# Mutating a minibinder against a hemerythrin domain-containing protein

The target is a hemerythrin domain-containing protein from the bacterial family Comamonadaceae. Its binding site is mostly helical, with a strip of nonpolar side chains bordered by charged residues. The binder is a 92-residue minibinder.

Target sequence: MNPTNVPSNPVVDQPLDNFTDCHKGIIAHLDAFSELPALAGNLALAGPLAKDTQAFFQGAVIDHHHEEEKDLFPAVLAASSLGAEYDEVQRIVNQLTAEHREIEAIWRGLEPAVSQLADGKPANIGAVGVASLVQKYHAHARFEEETFLPLSALILGRRDGKMASLGLALHMRHVLRAAKRGLRGS

Starting binder sequence: QTLVEFFKENPDILDKFEKYHDENSPIKVWKAKDGQKLTEEVYKEMPDDYFAAPKIFVKEFVPEDKREQLLKLFEEFLDEEKKKMKEKLASQ

Predicted structure:
Amino acid sequence: MNPTNVPSNPVVDQPLDNFTDCHKGIIAHLDAFSELPALAGNLALAGPLAKDTQAFFQGAVIDHHHEEEKDLFPAVLAASSLGAEYDEVQRIVNQLTAEHREIEAIWRGLEPAVSQLADGKPANIGAVGVASLVQKYHAHARFEEETFLPLSALILGRRDGKMASLGLALHMRHVLRAAKRGLRGS
Amino acid sequence: QTLVEFFKENPDILDKFEKYHDENSPIKVWKAKDGQKLTEEVYKEMPDDYFAAPKIFVKEFVPEDKREQLLKLFEEFLDEEKKKMKEKLASQ
């Protein structure tokens, strides 16, 4: 009963894995959403997909952007060394935040058609806009995972107190999210 | 009861606290030095504002008849988080 080599669970010990896990779910839903323009003429197939996509984007995607901007990005900036490192982190955070706004703006343009399809009504959904949203999210997530999250792990790893502060902030936000999702009726 | 259940029953307080949390998150200036690992000394030097901030929220923004309940729930949440941090430190 005395294991000397039990691996730790990186998800439990690693607040940054929260964000990689969120990306996996978002990418899967957006890949499904990419099929909607081809299905728009078949309301029996398009409606459920549009409904699922609408609920997912308005909930999970927005929640993910919010916790990055309010918890993750400030934590990494606060842990950065002043000078070149801080400036580079600030530049990347500004880019990621701007990408969030672009993605949300594209969604806002698509949302009226998605809502009509979700209600079982005919709507012309722009295939170019759908493809643009999906492609931009793939690129956004790839950039964050290949550039920002490894940098974040390095920076926060030097300062265990800042990683702990991020973990506390995320846990409280997840409490608030759980309560909000219960209010949404599902 | 839990914080989740309290906030489900009090959505106006939930909305106010979410905004308060965004502005008063524990991600404030900290005192730990580069390369310093999490220890009880580092943990004690984390900004007191995080462990006090939910209590301040209760005093300033929560209706009188709900303050004691929510304060107790916040204290239980923070105590549990401290226990988890101590367990993590002991495993290192």
């Amino acid at each position: 009963m005395n294991p000397t080599n039990v691996p730790s669970n990186p998800v439990v010990d690693q607040p940054l894995d929260n964000f990689t896990d969120c990306h996996k779910g978002i990418i899967a839903h957006l890949d499904a959403f990419s099929e909607l323009p081809a299905l728009a003429g078949n309301l029996a197939l398009a409606g459920p997909l549009a409904k699922d996509t609408q609920a997912f984007f308005q909930g999970a995607v927005i929640d993910h952007h919010h916790e990055e901007e309010k918890d993750l990005f400030p934590a990494v900036l606060a842990a950065s060394s002043l000078g070149a490192e801080y400036d580079e982190v600030q530049r990347i955070v500004n880019q990621l935040t701007a990408e969030h706004r672009e993605i949300e703006a594209i969604w806002r343009g698509l949302e009226p058609a998605v809502s009509q399809l979700a209600d079982g009504k005919p709507a012309n959904i722009g295939a170019v806009g759908v493809a643009s949203l999906v492609q931009k999210y793939h690129a956004h997530a790839r950039f964050e995972e290949e550039t920002f999250l490894p940098l974040s792990a390095l920076i926060l790893g030097r300062r265990d107190g800042k990683m702990a502060s991020l973990g506390l902030a995320l846990h409280m936000r997840h409490v608030l999210r759980a309560a909000k999702r219960g209010l949404r009726g599902s | 009861q839990t914080l989740v259940e309290f906030f489900k029953e009090n959505p106006d307080i939930l909305d106010k606290f979410e905004k308060y949390h965004d502005e008063n998150s524990p991600i404030k200036v900290w005192k730990a030095k580069d390369g310093q690992k999490l220890t009880e000394e580092v943990y004690k030097e984390m900004p007191d504002d995080y462990f006090a901030a939910p209590k301040i929220f209760v005093k300033e923004f929560v209706p009188e008849d709900k303050r004691e309940q929510l304060l107790k729930l916040f204290e239980e949440f923070l105590d549990e988080e401290k226990k988890k941090m101590k367990e993590k430190l002991a495993s290192q």

The target's strip includes Ala164, Leu168, Met172, Val175, Leu176 and Ala179, with His66, Lys70 and Arg173 forming a polar patch alongside. The starting binder meets the site with four helices and the loop between helices 2 and 3.

All structures and binding outcomes here are computed, not measured. Each variant carries one mutation of the current lead, the best design up to that point, and is compared with it.

## Phe7→Ile

The predicted verdict on Phe7→Ile is far worse binding, and the starting design remains the current lead. Phe7, in binder helix 1, rests against target Leu176. The isoleucine variant cannot be placed reliably on the target, so its contacts are unknown. A smaller, β-branched side chain may fail to fill the ring's space, either at the interface or within the binder's own fold.

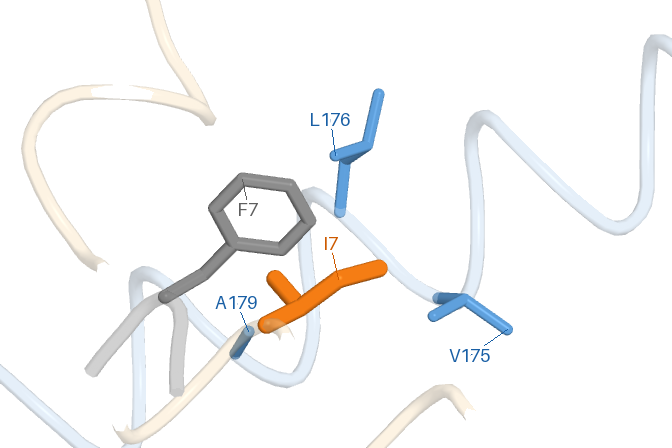
Binder Phe7→Ile, with the old side chain in gray, the new one in orange, and target Val175, Leu176 and Ala179 in blue. In every panel, a dashed line is a polar contact in that particular model; some don't hold up in repeat predictions, and the text doesn't count them.

## Lys84→Arg

The Lys84→Arg variant gains predicted affinity and becomes the current lead. In binder helix 4, lysine only grazes target His171, whereas arginine lies against target Val12 and forms a salt bridge with Asp13. Its broad guanidinium group is well shaped to meet a carboxylate.

Elsewhere, binder Leu38 picks up target Gly161, and binder Met85 picks up target Leu168. Binder Gly35 and Leu38 lose backbone hydrogen bonds to target Arg158 and Asp160, respectively. With so much shifting, the gain cannot be assigned to the salt bridge alone.

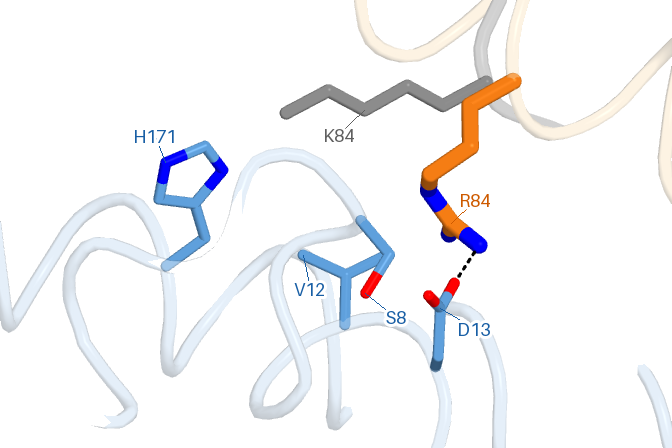
Binder Lys84→Arg beside target Val12, Asp13 and His171.

## Met85→Trp

Met85→Trp makes for an essentially unchanged binder in the model and is not adopted. Methionine in helix 4 contacts target Leu168, while tryptophan contacts Ala164, a turn away along the same target helix. The larger side chain seems to trade one nonpolar contact for another.

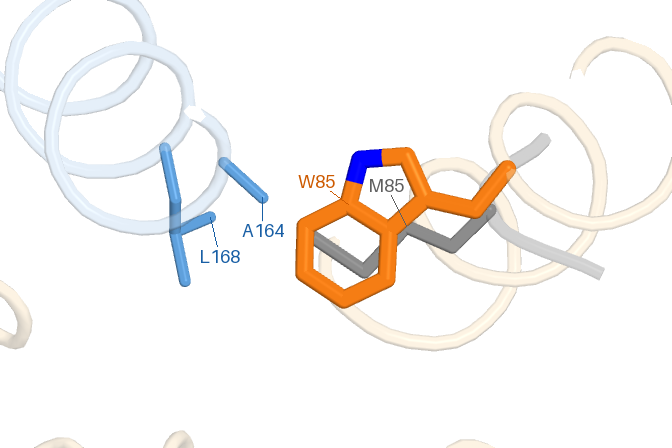
Binder Met85→Trp with target Ala164 and Leu168.

## Lys8→Ala

Modelled binding moves neither up nor down after Lys8→Ala, so lysine stays. This helix 1 residue lies against target Ala179 and Gly182, and alanine retains only Ala179. Binder Phe77 gains contact with target Leu168 as binder Met85 loses it, and binder Leu38 leaves target Gly161. Lysine's length and charge appear dispensable here.

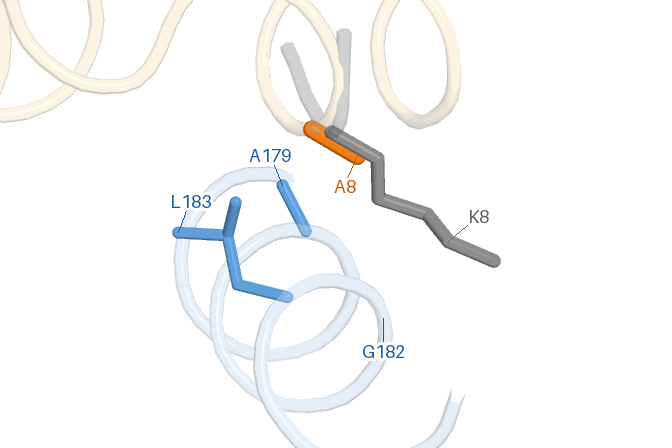
Binder Lys8→Ala near target Ala179, Gly182 and Leu183.

## Pro47→Val

Pro47→Val is a predicted improvement and joins Arg84 in the current lead. Proline in binder helix 3 has no persistent contact with the target, and valine only brushes target Leu168.

More happens around it. Binder Leu38, Phe77 and Leu78 gain packing against target Ala164, Val175 and Leu168, respectively, while binder Leu38, Glu81 and Met85 lose it against target Gly161, Val12 and Leu168. Replacing proline restores a backbone NH and relaxes a conformational constraint, which may let the helices settle differently on the nonpolar strip. The benefit is probably indirect.

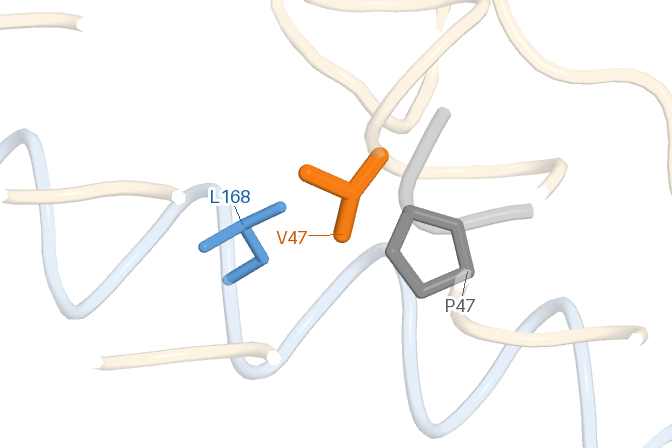
Binder Pro47→Val with target Leu168.

## Glu87→Lys

Taken on its own, Glu87→Lys appears neutral for computed binding and is set aside. Glutamate in helix 4 makes only glancing contact with target Val6, and lysine finds no lasting partner. Reversing a charge probably matters little this far toward the rim.

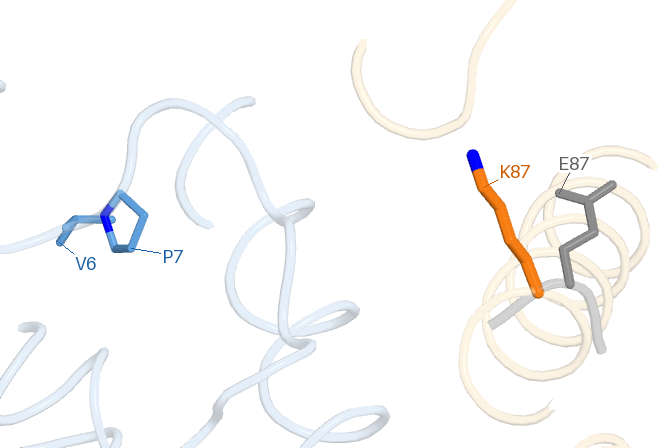
Binder Glu87→Lys near target Val6 and Pro7.

## Arg84→Asn

The verdict on Arg84→Asn is that predicted binding holds steady, and arginine is retained. In the current lead, Arg84 lies against target Asn9 and Val12 and pairs with Asp13. The shorter, neutral asparagine keeps none of these contacts. Binder Trp30 also exchanges a backbone hydrogen bond to target Lys162 for packing against Gly161.

Although arginine helped when introduced, its contacts appear unnecessary in this design, which now carries Val47. A visible salt bridge need not be one on which an interface depends.

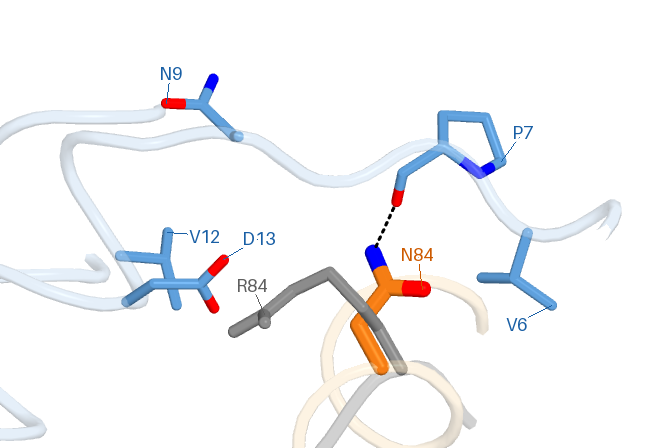
Binder Arg84→Asn beside target Asn9, Val12 and Asp13.

## Val4→Ala

The Val4→Ala variant keeps its predicted affinity without displacing the current lead. Valine in helix 1 sits against target Val175, Ala178 and Ala179, while alanine only skims Val175 and Ala179. Binder Trp30 gains contact with target Gly161. The packing lost at this end of the strip seems to be affordable.

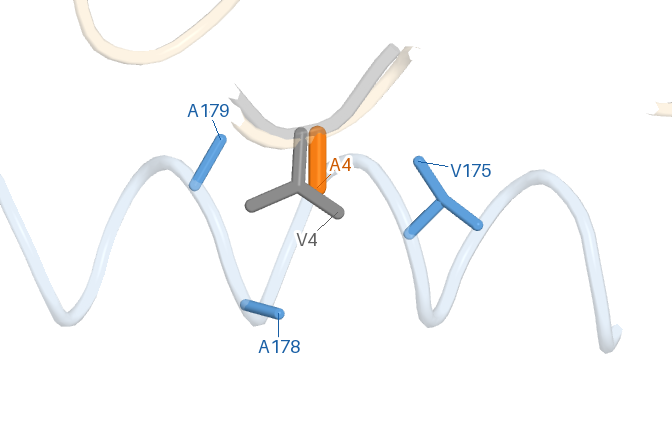
Binder Val4→Ala with target Val175, Ala178 and Ala179.

## Arg84→Trp

Arg84→Trp is expected to make an equivalent binder and is not carried forward. The indole rests against target Asp13 but cannot form arginine's salt bridge, and the contacts with target Asn9 and Val12 lapse. The position apparently accommodates a bulky aromatic as readily as a small amide.

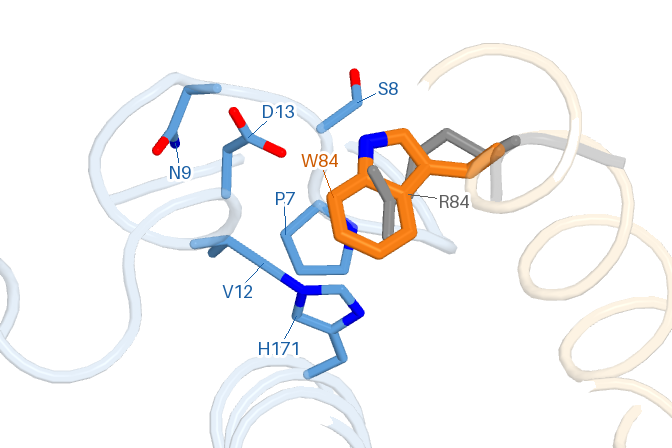
Binder Arg84→Trp among target Asn9, Val12, Asp13 and His171.

## Glu87→Phe

In the model, binding neither rises nor falls with Glu87→Phe, and glutamate stays. The faint contact with target Val6 disappears, and the ring establishes no stable replacement. Added hydrophobic surface presumably offers little without a partner to bury it against.

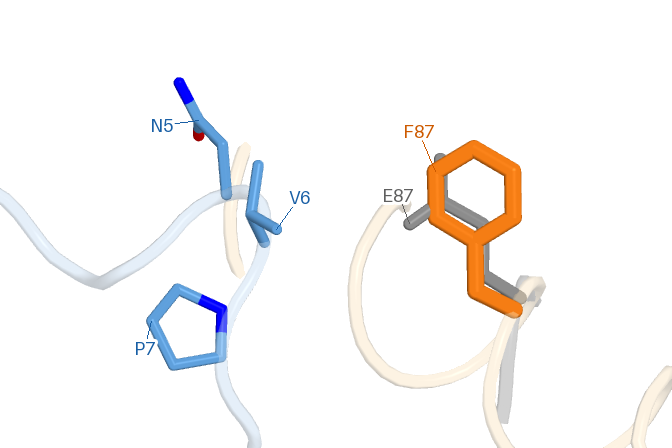
Binder Glu87→Phe near target Asn5, Val6 and Pro7.

## Leu38→Phe

Leu38→Phe brings no predicted change from the current lead, which keeps leucine. This binder loop residue contacts target Asp160 and Ala164. Phenylalanine retains Ala164, swaps Asp160 for Gly161, and forms a main-chain hydrogen bond with the backbone of target Arg159. Binder Trp30 also reaches target Gly161. The loop seems to have several comparable ways of lying on this surface.

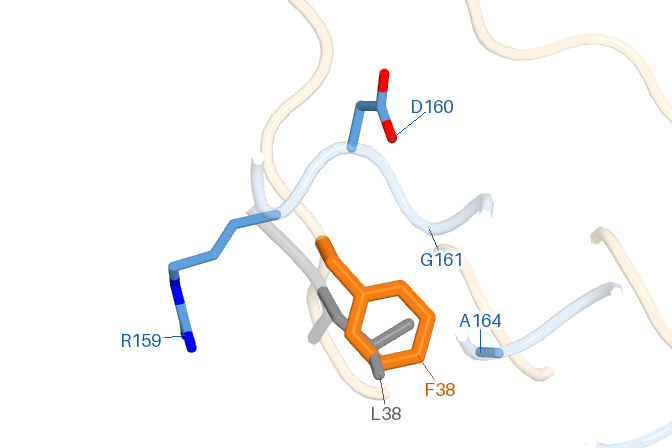
Binder Leu38→Phe with target Arg159, Asp160, Gly161 and Ala164.

## Leu3→Phe

By itself, Leu3→Phe looks neutral for predicted binding and is not kept. Both side chains extend from helix 1 onto target Met172 and Val175. The ring finds no new partner, suggesting that leucine already covers this nonpolar spot adequately.

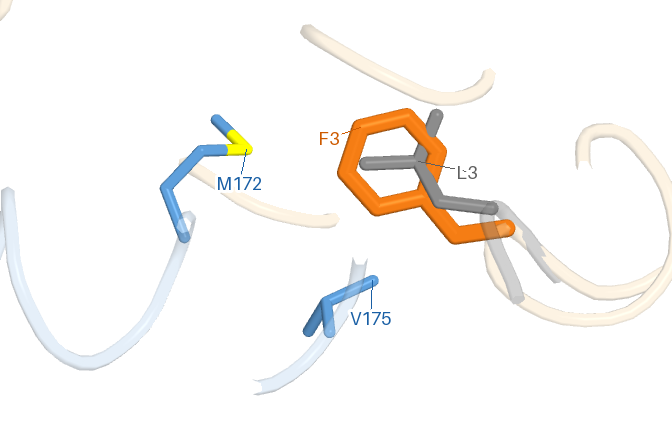
Binder Leu3→Phe beside target Met172 and Val175.

## Asp22→Ala

The computed verdict on Asp22→Ala is worse binding, so aspartate is retained. From binder helix 2, Asp22 hydrogen-bonds to target His66, lies against Lys70 and forms a salt bridge with Arg173. Alanine merely grazes target Lys70 and Arg173. A methyl group can neither accept a hydrogen bond nor balance a positive charge, which probably accounts for the loss.

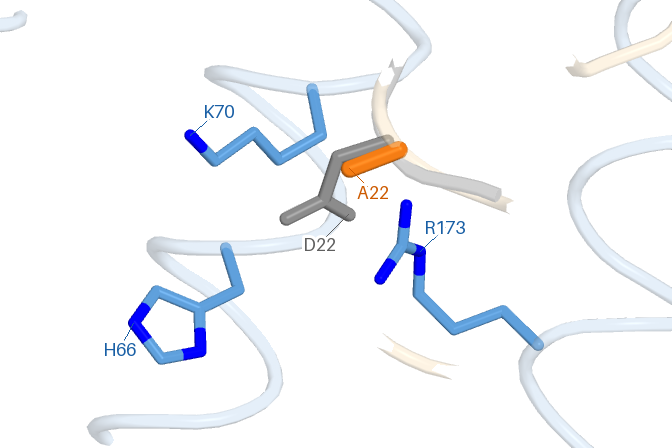
Binder Asp22→Ala with target His66, Lys70 and Arg173.

## Glu87→Asp

The Glu87→Asp variant holds its modelled affinity, and the current lead stands. Shortening the side chain preserves the charge but removes the marginal contact with target Val6. Together with the lysine and phenylalanine variants, this suggests that binder position 87 has little part in recognition.

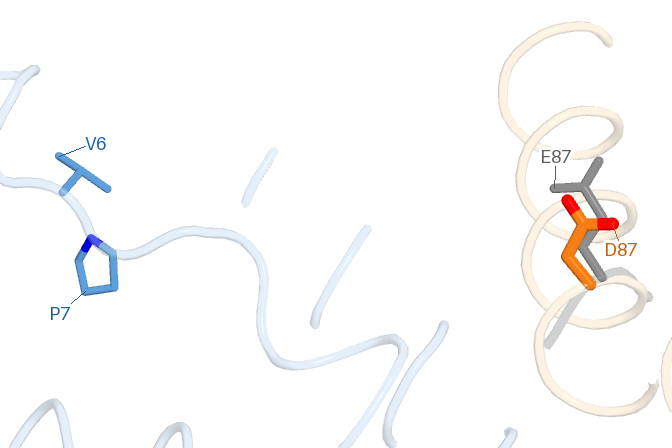
Binder Glu87→Asp near target Val6 and Pro7.

## Asp22→Leu

Asp22→Leu makes for a far worse predicted binder and is discarded. Leucine still lies against target Lys70 but loses the hydrogen bond to His66 and the salt bridge with Arg173. Binder Leu14 and Glu18 gain packing against target Leu176 and Lys180, respectively. However, Glu18 also approaches the like-charged target Asp63, and binder Trp30 loses its backbone hydrogen bond to target Lys162.

Both replacements for Asp22 remove the carboxylate. Leucine may cost more because it also pushes nonpolar bulk into a charged patch and disturbs the surrounding fit.

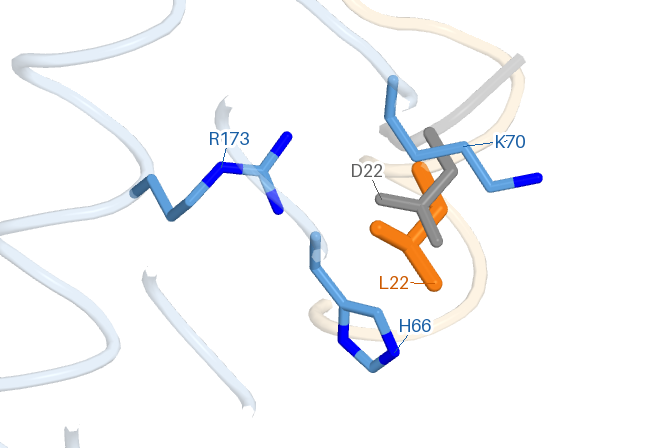
Binder Asp22→Leu beside target His66, Lys70 and Arg173.

## Arg84→Glu

Computed binding stays level after Arg84→Glu, and arginine remains. Glutamate gives up the contact with target Asn9 and the salt bridge with Asp13, and only lightly touches target Val12 and His171. Binder Lys88 gains a hydrogen bond to the backbone of target Val12, which may partly compensate. Even charge reversal appears to be tolerated here.

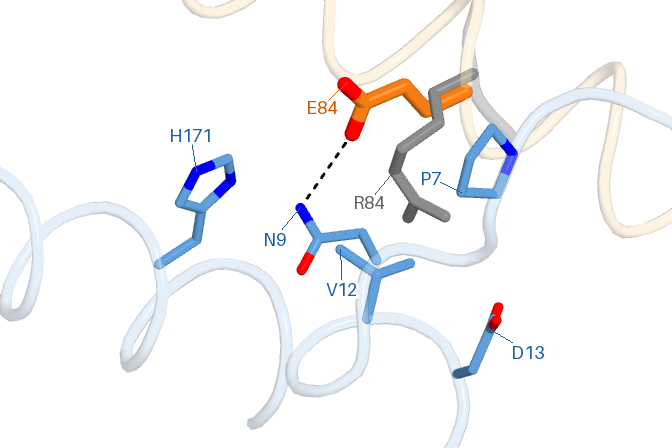
Binder Arg84→Glu with target Asn9, Val12, Asp13 and His171.

## Lys8→Arg

Lys8→Arg registers no change in predicted binding and is not adopted. In the current lead, lysine contacts target Ala179. Arginine instead hydrogen-bonds to the backbone of target Ala178 and lies along Gly182 and Leu183. These peripheral contacts may be worth little because they compete with water and restrain a flexible side chain.

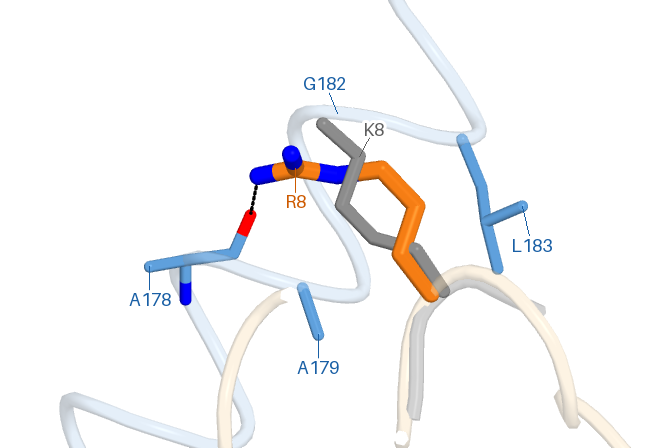
Binder Lys8→Arg near target Ala178, Ala179, Gly182 and Leu183.

## Ala32→Gly

Considered alone, Ala32→Gly appears binding-neutral in the model, and alanine stays. Neither residue holds a consistent target contact from this loop position, although binder Trp30 gains packing against target Gly161. Any added flexibility has no evident effect.

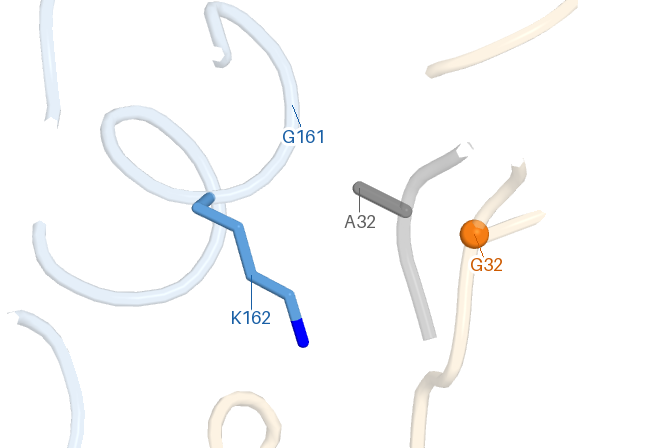
Binder Ala32→Gly near target Gly161 and Lys162.

## The design with Lys84→Arg and Pro47→Val

The best design overall carries Lys84→Arg and Pro47→Val. It is predicted to bind far better than the starting design, and its interface is modelled with confidence.

Final binder sequence: QTLVEFFKENPDILDKFEKYHDENSPIKVWKAKDGQKLTEEVYKEMVDDYFAAPKIFVKEFVPEDKREQLLKLFEEFLDEEKKRMKEKLASQ

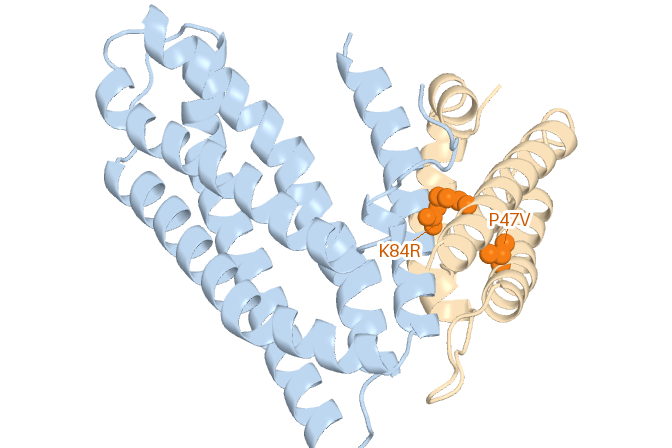
The whole final complex, with the target in pale blue, the binder in pale orange, and binder Val47 and Arg84 as orange spheres.

## What this target wants from a binder

The predictions favor nonpolar cover along the target helix from Ala164 to Ala179. Binder Leu3, Phe7, Phe17, Phe74 and Phe77 cover target Met172, Val175 and Leu176, while binder Met46 and Leu78 meet target Leu168. Phenylalanine is strongly preferred to isoleucine at binder position 7, whereas position 3 accepts leucine or phenylalanine. The others were not mutated, so their roles rest on modelled contacts alone.

Beside that strip, the predictions favor aspartate at binder position 22, facing target His66, Lys70 and Arg173. Nonpolar replacements are best avoided there, especially a bulky one such as leucine. Valine is favored over proline at position 47, probably through its effect on neighbouring packing.

The rim is more permissive. Arginine is predicted to improve on lysine at binder position 84, yet with Val47 present, asparagine, tryptophan and glutamate serve about as well. Binder positions 4, 8, 32, 38, 85 and 87 tolerate the mutations tried without gaining from them. The predictions favor preserving the nonpolar cover and the Asp22 carboxylate over adding bulk or charge at the edges.